A phenylalanine on a helix, flanked by aliphatic and acidic side chains, was the most distinctive residue of the site on this target, a response regulatory domain-containing protein. Neighboring loop residues formed the site's other side. The binder was a nanobody, numbered here sequentially along its chain.

Target sequence: MRKILAVDDDKDILEVLQFILEDSGYQVDTLSDGHQLFECLNNSLPDLILMDIMLNGLDGRDLCKNVKLNIKTHSIPVIMISASHTISDVLKQDCAPDDFLAKPFDINILLNKIQRQFAA

Starting nanobody: QVQLQESGGGLVQPGGSLRLSCIASGRTSSLGVMGWFRQVPGKERTFVSGINLGSDSTYYVNSVKGRFTISRDRAKNTVYLQMNSLKPEDTAVYYCAALDGRELTLYWGQGTQVTVSS

Structure prediction before any mutation:
């Protein structure tokens, strides 16, 4: 069973995502405080990280960069959820995420992108 | 930008049924999921059921599977929660929620009380 870590500062969003993803056959852990990301990763490594760019007090792009620079975590796929940024700008950054999900989206698009990362 | 209006709550005996409705209005074209949360006083609000507005796939928390059915009417921009075989532990304020994919944010209704007691 593949494990997803979902990171978003809104706990109700995380609960909706958790049930959708668990219904799709994934094990899901959630994190509402992005400052705790590396403590969480030290305790348990997920098979994929789903992370919102807009985190209270943090930029998810910086967290993604740190995940990709860390020798223990750099191979974990990261999908970033973005409200309005161009794909090329995000993907051209050093330590870019493996994919991103532009808003607005159908939840099936999210599920397809997750499935694609696991098939690669 | 999106307004949600619930109706259909009330008082019912154990084993009874209620049907909740939630009408969405405003800028609804970016909504991807609609559903229901419930809150018992003094406790955190928790997810009950949801429906994917693109695929009509439905989701339920285990405690309501087989008793509750979520559905929608596309023409009326309305989502329904049919609640059967109600138990006292289903007593709560039920909130309609809609996930806006543009900002990955939830819009909330004002809540409707469901009370299951003899």
């Amino acid at each position: 069973m593949r494990k997803i870590l979902a990171v978003d500062d809104d706990k109700d969003i995380l609960e909706v995502l958790q049930f959708i993803l668990e219904d799709s056959g994934y094990q899901v852990d959630t994190l509402s405080d992005g400052h705790q990301l590396f403590e969480c990763l030290n305790n348990s490594l997920p098979d994929l990280i789903l992370m919102d760019i807009m985190l209270n007090g943090l930029d998810g792009r910086d967290l993604c960069k740190n995940v990709k620079l860390n020798i223990k975590t750099h191979s974990i796929p990261v999908i970033m959820i973005s409200a309005s940024h161009t794909i090329s700008d995000v993907l051209k950054q050093d330590c870019a995420p493996d994919d991103f999900l532009a808003k607005p989206f159908d939840i099936n698009i999210l599920l397809n992108k997750i499935q694609r990362q696991f098939a690669a | 930008q999106v307004q949600l209006q619930e109706s259909g709550g009330g008082l019912v005996q154990p084993g009874g049924s209620l049907r909740l409705s939630c009408i969405a209005s405003g800028r609804t074209s970016s909504l991807g999921v609609m559903g229901w949360f419930r809150q018992v006083p003094g406790k955190e609000r928790t997810f009950v059921s949801g429906i994917n507005l693109g695929s009509d796939s439905t989701y339920y928390v285990n405690s309501v599977k087989g008793r509750f059915t979520i559905s929608r009417d596309r023409a009326k921009n309305t989502v329904y929660l049919q609640m059967n075989s109600l138990k006292p532990e289903d007593t709560a304020v039920y909130y309609c929620a809609a996930l806006d994919g543009r900002e990955l944010t939830l819009y909330w209704g004002q809540g409707t009380q469901v009370t299951v007691s003899s």

All structures and outcomes described here were computed, with each model judged at its interface, and none was measured. At the start, the nanobody's framework residues Phe37, Arg45, Phe47 and Trp108 lay along the target helix bearing Asp12, Val16 and Phe19, while CDR3 reached the target loop around Phe105. Every substitution was made in the nanobody, on the current lead, meaning the best design up to that point.

## Mutant 1: position 52

Put simply, N52W was predicted to make the binder hold the target less tightly. In CDR2, Asn52 had only grazed target Ile107 and Asn108. The mutant could not be placed reliably, perhaps because the indole was too bulky, and the starting design remained the lead.

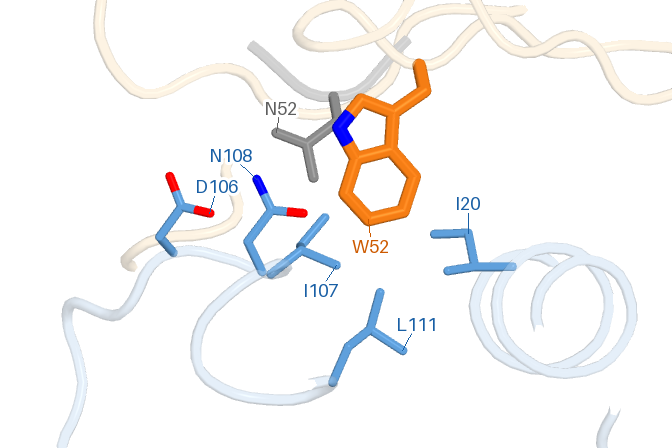
N52W near target Ile107 and Asn108, with the old side chain gray, the new one orange and target residues blue. Throughout, dashed lines are the polar contacts of just the one model drawn; the discussion ignores those that don't recur across predictions.

## Mutant 2: positions 52, 59 and 105

For complex formation, N52V+Y59M+T105M meant a predicted loss. Binder Tyr59 had rested on target Ile20 and Asp23, whereas Asn52 and Thr105 made only marginal contact. Losing the aromatic ring may have mattered, but no dependable pose emerged and the three substitutions could not be separated.

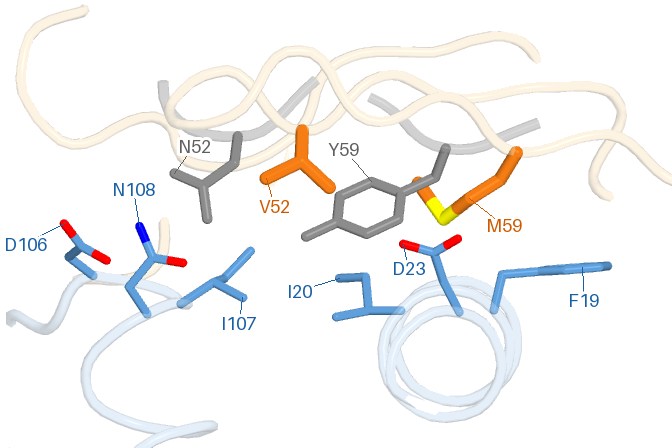
N52V and Y59M with target Phe19, Ile20, Asp23 and Ile107.

## Mutant 3: positions 58, 59 and 106

The T58N+Y59N+L106I mutant had lower predicted affinity. Binder Asn59 met target Phe19 instead of Ile20 and Asp23, Asn58 brushed Phe19, and Ile106 kept leucine's contacts with target Asp12 and Ile13. Binder Val33 and Ser57 gained contacts, while Val61 left Phe19. These mixed changes did not clearly explain the decline.

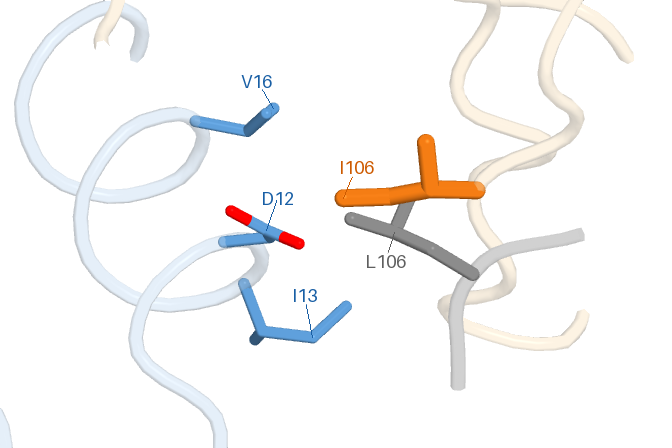
L106I beside target Asp12, Ile13 and Val16.

## Mutant 4: position 99

L99F was predicted to make the binder hold far more tightly, and the mutant became the current lead. In CDR3, Leu99 had scarcely reached target Ile13, but Phe99 packed against Ile13, Val16 and Ile20. The larger, flat side chain probably covered this aliphatic surface better.

Binder Val33 also settled onto target Val16, Phe19 and Ile20. Binder Tyr59 moved from Ile20 and Asp23 to Phe19, which Val61 no longer touched.

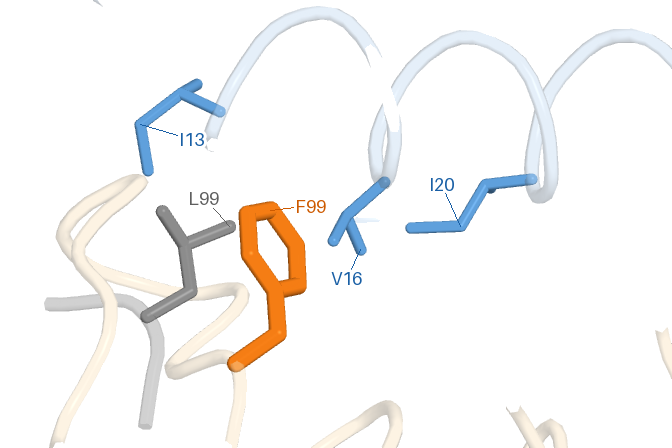
L99F with target Ile13, Val16 and Ile20.

## Mutant 5: positions 57, 58 and 99

The computed consequence of S57D+T58P+F99W was a large loss, with no reliable pose. Binder Ser57 had hydrogen-bonded to target Asp23, where an aspartate would be expected to meet repulsion. Proline could also have distorted CDR2, and tryptophan could have overfilled the space that Phe99 occupied.

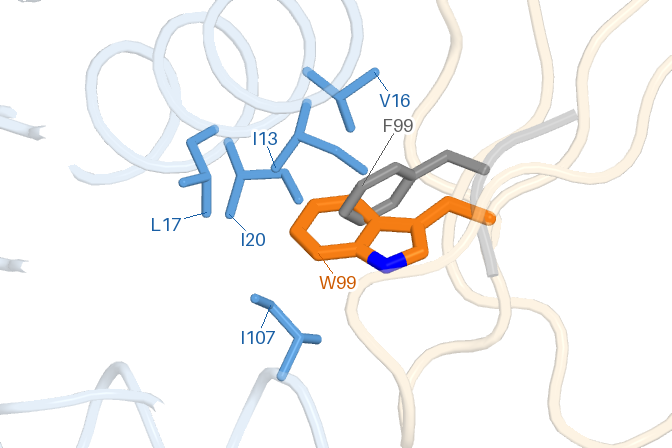
F99W among target Ile13, Val16, Leu17, Ile20 and Ile107.

## Mutant 6: positions 59 and 99

Predicted affinity fell steeply for Y59L+F99Y, and the model gave no trustworthy arrangement. The binder lost the ring that had packed on target Phe19 and gained a hydroxyl facing Ile13, Val16 and Ile20. Burying a polar group without a partner is usually costly, although either substitution could have been responsible.

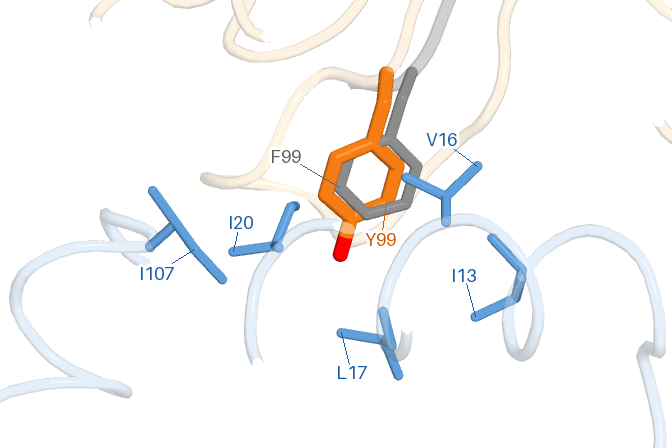
F99Y among target Ile13, Val16, Leu17, Ile20 and Ile107.

## Mutant 7: positions 54 and 101

G54D+G101R was expected to tighten binding, and both substitutions joined the current lead. Binder Gly101 had only skimmed target Phe105 and Ile107. Arg101 formed a salt bridge with target Asp106, packed on Ile107 and hydrogen-bonded to it backbone to backbone. These gains apparently outweighed the contacts that binder Phe99 lost with Ile13 and Glu103 with Pro104.

Position 54 made no lasting contact before or after. Arginine was thus the likelier contributor, though it was not tested alone.

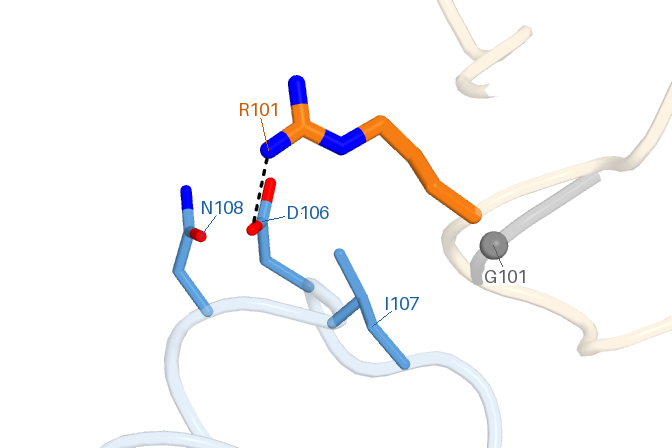
G101R beside target Asp106, Ile107 and Asn108.

## Mutant 8: positions 50 and 103

For G50A+E103D, the predicted effect on complex formation was a large loss. Binder Ala50 pressed more closely on target Phe19, and Asp103 kept the backbone hydrogen bond to target Lys103 while adding packing there. However, framework Phe47 lost its backbone hydrogen bond to target Glu15 and its packing on Val16 and Phe19. The added methyl may have crowded it away.

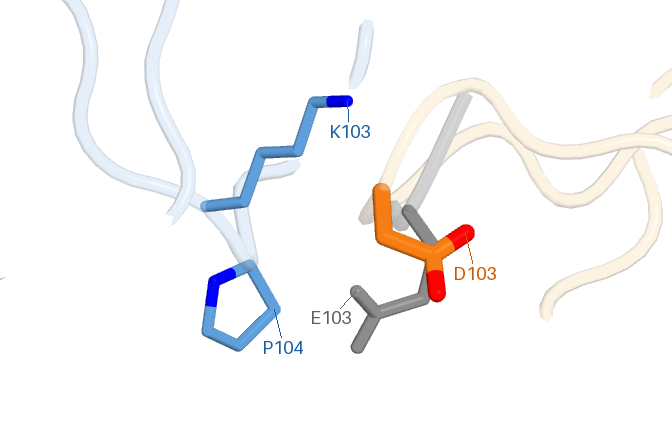
E103D beside target Lys103 and Pro104.

## Mutant 9: positions 57 and 99

The S57D+F99Y mutant showed much lower predicted affinity and no settled pose. It replaced the binder's hydrogen-bond donor to target Asp23 with a like charge, and put a hydroxyl on the ring that had contacted Val16 and Ile20. Both were plausible liabilities, and neither was isolated.

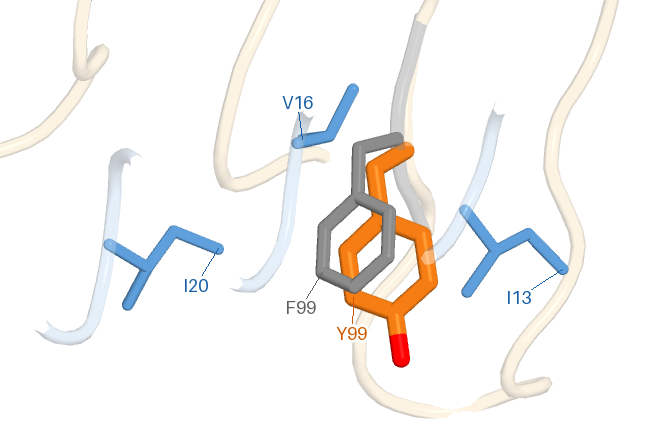
F99Y, laid onto the earlier design's pose, with target Ile13, Val16 and Ile20.

## Mutant 10: positions 57 and 104

Put simply, S57D+L104S was predicted to loosen the binder's hold greatly. In CDR3, Leu104 had packed against target Lys103, Phe105 and Ile107, a surface that a small, polar serine would cover poorly. With Asp57 also present and no credible pose, serine's share of the damage was unknown.

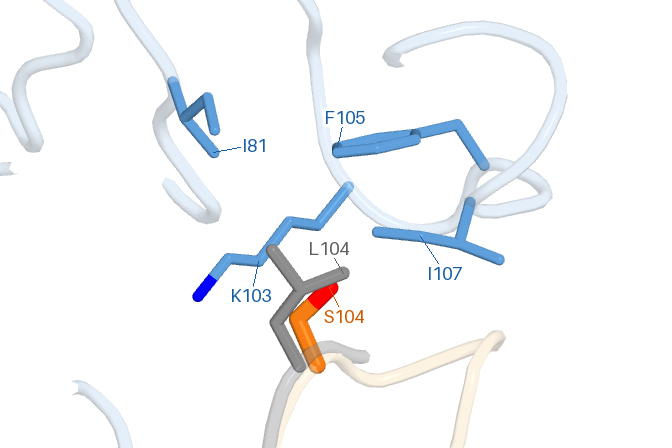
L104S, laid onto the earlier design's pose, with target Ile81, Lys103, Phe105 and Ile107.

## Mutant 11: positions 99 and 106

F99G+L106F brought a large computed loss in complex formation. Glycine removed the binder side chain that had covered target Val16 and Ile20, while phenylalanine added bulk where Leu106 had met Asp12 and Ile13. The mutant could not be placed with confidence, so extra bulk at one position evidently did not make up for its removal at the other.

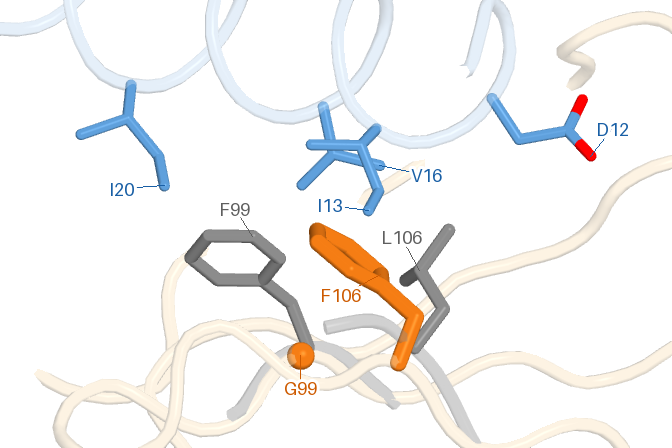
F99G and L106F, laid onto the earlier design's pose, with target Asp12, Ile13, Val16 and Ile20.

## Mutant 12: positions 58, 104 and 106

Predicted affinity was far lower for T58V+L104V+L106F. Binder Val58, like threonine, barely reached target Phe19. Val104 kept target Phe105 but exchanged Lys103 and Ile107 for Ile13, and Phe106 added Val16 to its contacts. Binder Glu103 lost its backbone hydrogen bond to target Lys103. Together, the shorter and larger side chains may have shifted CDR3 out of position.

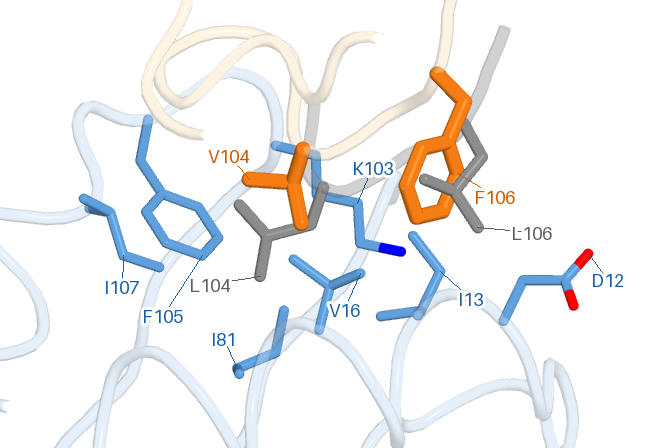
L104V and L106F with target Asp12, Ile13, Val16, Lys103 and Phe105.

## Mutant 13: position 99

The reversion F99L was predicted to make the binder hold less tightly. Leucine retained target Val16 but no longer reached Ile20. Binder Arg101 also lost its salt bridge with target Asp106, although Glu103 regained Pro104. This single substitution supported the inference that phenylalanine's reach suited the helix better.

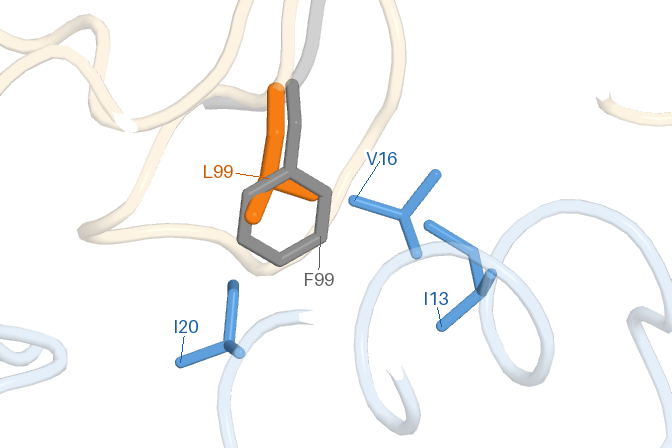
F99L with target Ile13, Val16 and Ile20.

## Mutant 14: position 103

The computed consequence of E103L was essentially no difference, and the lead was retained. Binder Glu103 had made a backbone hydrogen bond to target Lys103, whereas leucine only brushed Lys103 and Pro104. Neither that bond nor the negative charge appeared to be essential.

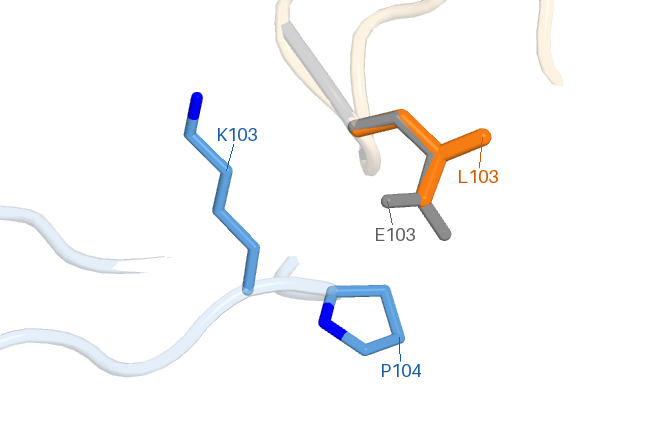
E103L beside target Lys103 and Pro104.

## Mutant 15: positions 99, 101 and 102

The F99I+R101Y+R102N mutant dropped sharply in predicted affinity and lacked a reliable pose. Besides removing the binder's Phe99 ring, it replaced Arg101, the partner of target Asp106 and Ile107, and Arg102, which had packed on target Phe105 and paired with its backbone. Disturbing the helix and loop contacts together was probably too much.

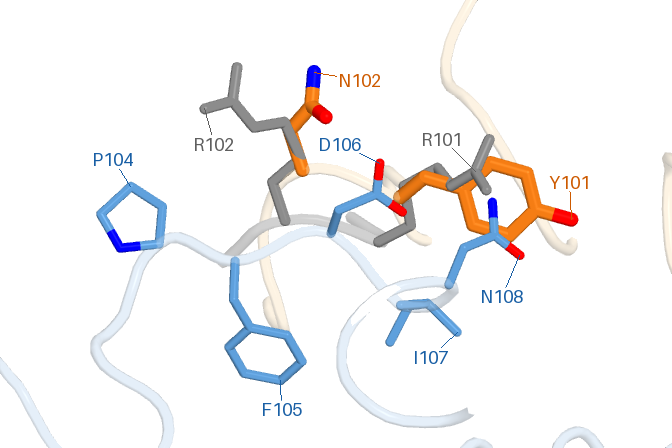
R101Y and R102N along target Pro104, Phe105, Asp106, Ile107 and Asn108.

## Mutant 16: position 106

L106V alone was expected to weaken the binder's hold greatly, and it left no dependable pose. Binder Leu106 had packed on target Asp12 and Ile13. Valine is also hydrophobic, but it is shorter and branches next to the backbone, so reach and shape probably mattered here.

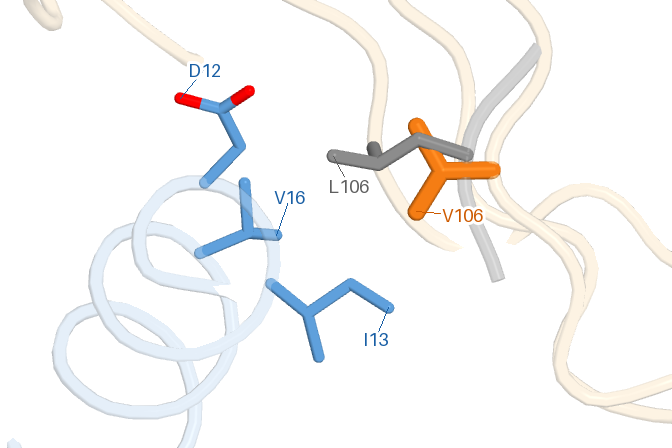
L106V, laid onto the earlier design's pose, with target Asp12, Ile13 and Val16.

## Mutant 17: positions 57, 59 and 106

For complex formation, S57D+Y59M+L106Q meant a large predicted loss. It placed a negative charge near target Asp23, removed the binder's ring from Phe19 and put a polar amide where leucine had met Asp12 and Ile13. Without a convincing pose, the loss could not be apportioned.

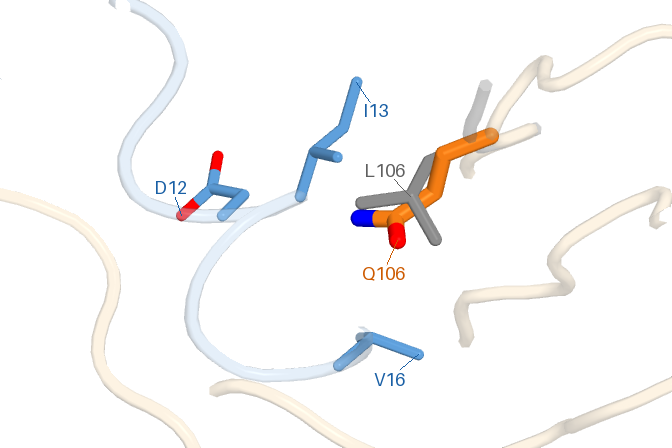
L106Q, laid onto the earlier design's pose, with target Asp12, Ile13 and Val16.

## Mutant 18: positions 59 and 101

Y59H+R101S gave much lower predicted affinity. Binder His59 still packed on target Phe19 and Ser101 on Ile107, but the salt bridge to Asp106 and the backbone bond to Ile107 disappeared. Framework Phe47 also lost its hydrogen bond to target Glu15 and its packing on Val16 and Phe19. Renewed contact between binder Glu103 and target Pro104 apparently compensated little.

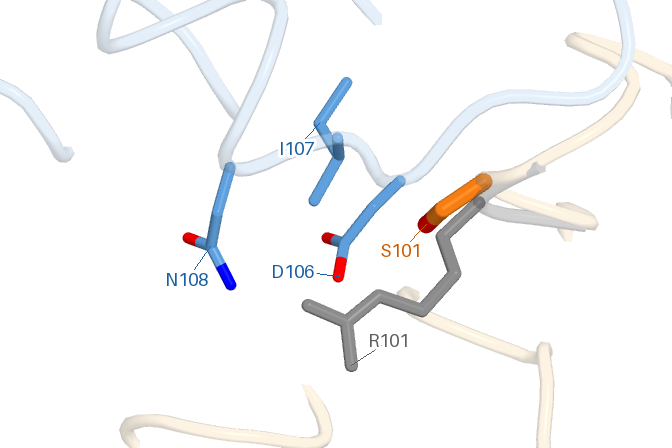
R101S beside target Asp106, Ile107 and Asn108.

## Mutant 19: positions 32, 102 and 103

Put simply, G32L+R102Y+E103L was predicted to make the binder hold more tightly, and it became the current lead. In CDR1, Gly32 had made no stable contact, whereas Leu32 packed on target Ile20 and Ile107, which binder Phe99 now also reached. Tyr102 preserved the backbone bond and packing with target Phe105 and added packing on Asp106. Framework Glu44 gained contact with target Lys11.

Binder Arg101 lost its salt bridge and its packing on Ile107 but kept the backbone bond. Leu103 again only brushed the target loop and had been neutral alone, so the gain probably came from Leu32, Tyr102 or both.

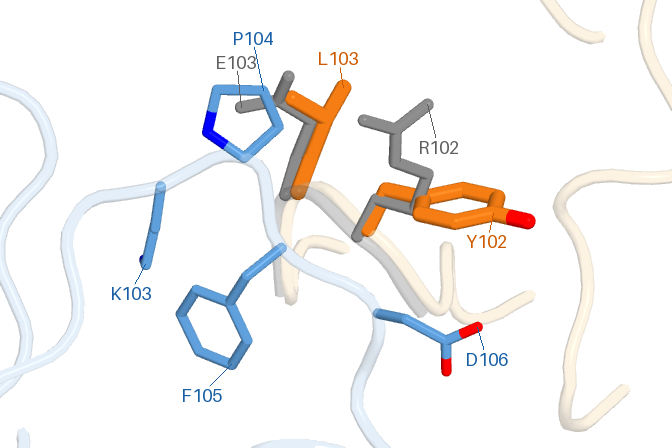
R102Y and E103L along target Lys103, Pro104, Phe105 and Asp106.

## What the target favored

The best design carried G32L+G54D+L99F+G101R+R102Y+E103L. It had a confidently modelled interface and far stronger predicted binding than the starting nanobody.

Final nanobody: QVQLQESGGGLVQPGGSLRLSCIASGRTSSLLVMGWFRQVPGKERTFVSGINLDSDSTYYVNSVKGRFTISRDRAKNTVYLQMNSLKPEDTAVYYCAAFDRYLLTLYWGQGTQVTVSS

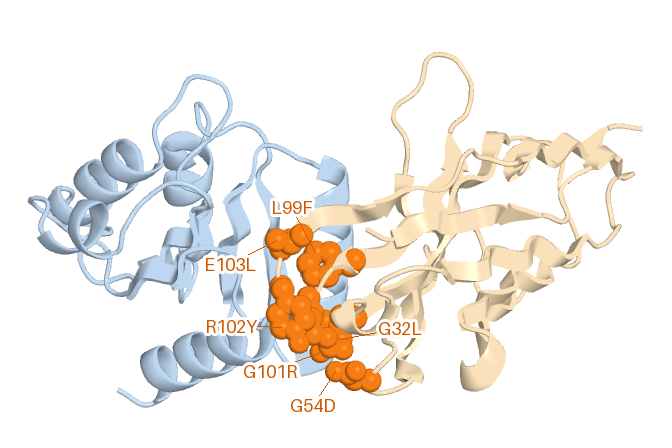
The final complex, with the target pale blue, the binder pale orange and the side chains that differ from the start as orange spheres.

The predictions favored hydrophobic coverage of target Val16, Phe19, Ile20 and Ile107. Phenylalanine at binder position 99 was the best-supported choice, accompanied by Leu32, Val33, Phe47 and Tyr59. Leucine was preferred at binder position 106, against target Asp12 and Ile13, and was retained at 104, against Phe105.

Polar contacts bordered this core. Binder Arg101 and Tyr102 paired with the backbone of target Ile107 and Phe105, while the salt bridge to Asp106 appeared dispensable. Binder Glu44 and Arg45 complemented the charges of target Lys11 and Asp12, and the neutral donors Asn52, Ser55 and Ser57 served target Asp23. Binder position 103 accepted either glutamate or leucine.

The predictions argued against leucine at binder position 99, valine at 106 and tryptophan at 52. On the weaker evidence of combined substitutions, they also disfavored a negative charge at 57, tyrosine or tryptophan at 99, smaller side chains at 104, and changes that pulled Phe47 away from the target helix.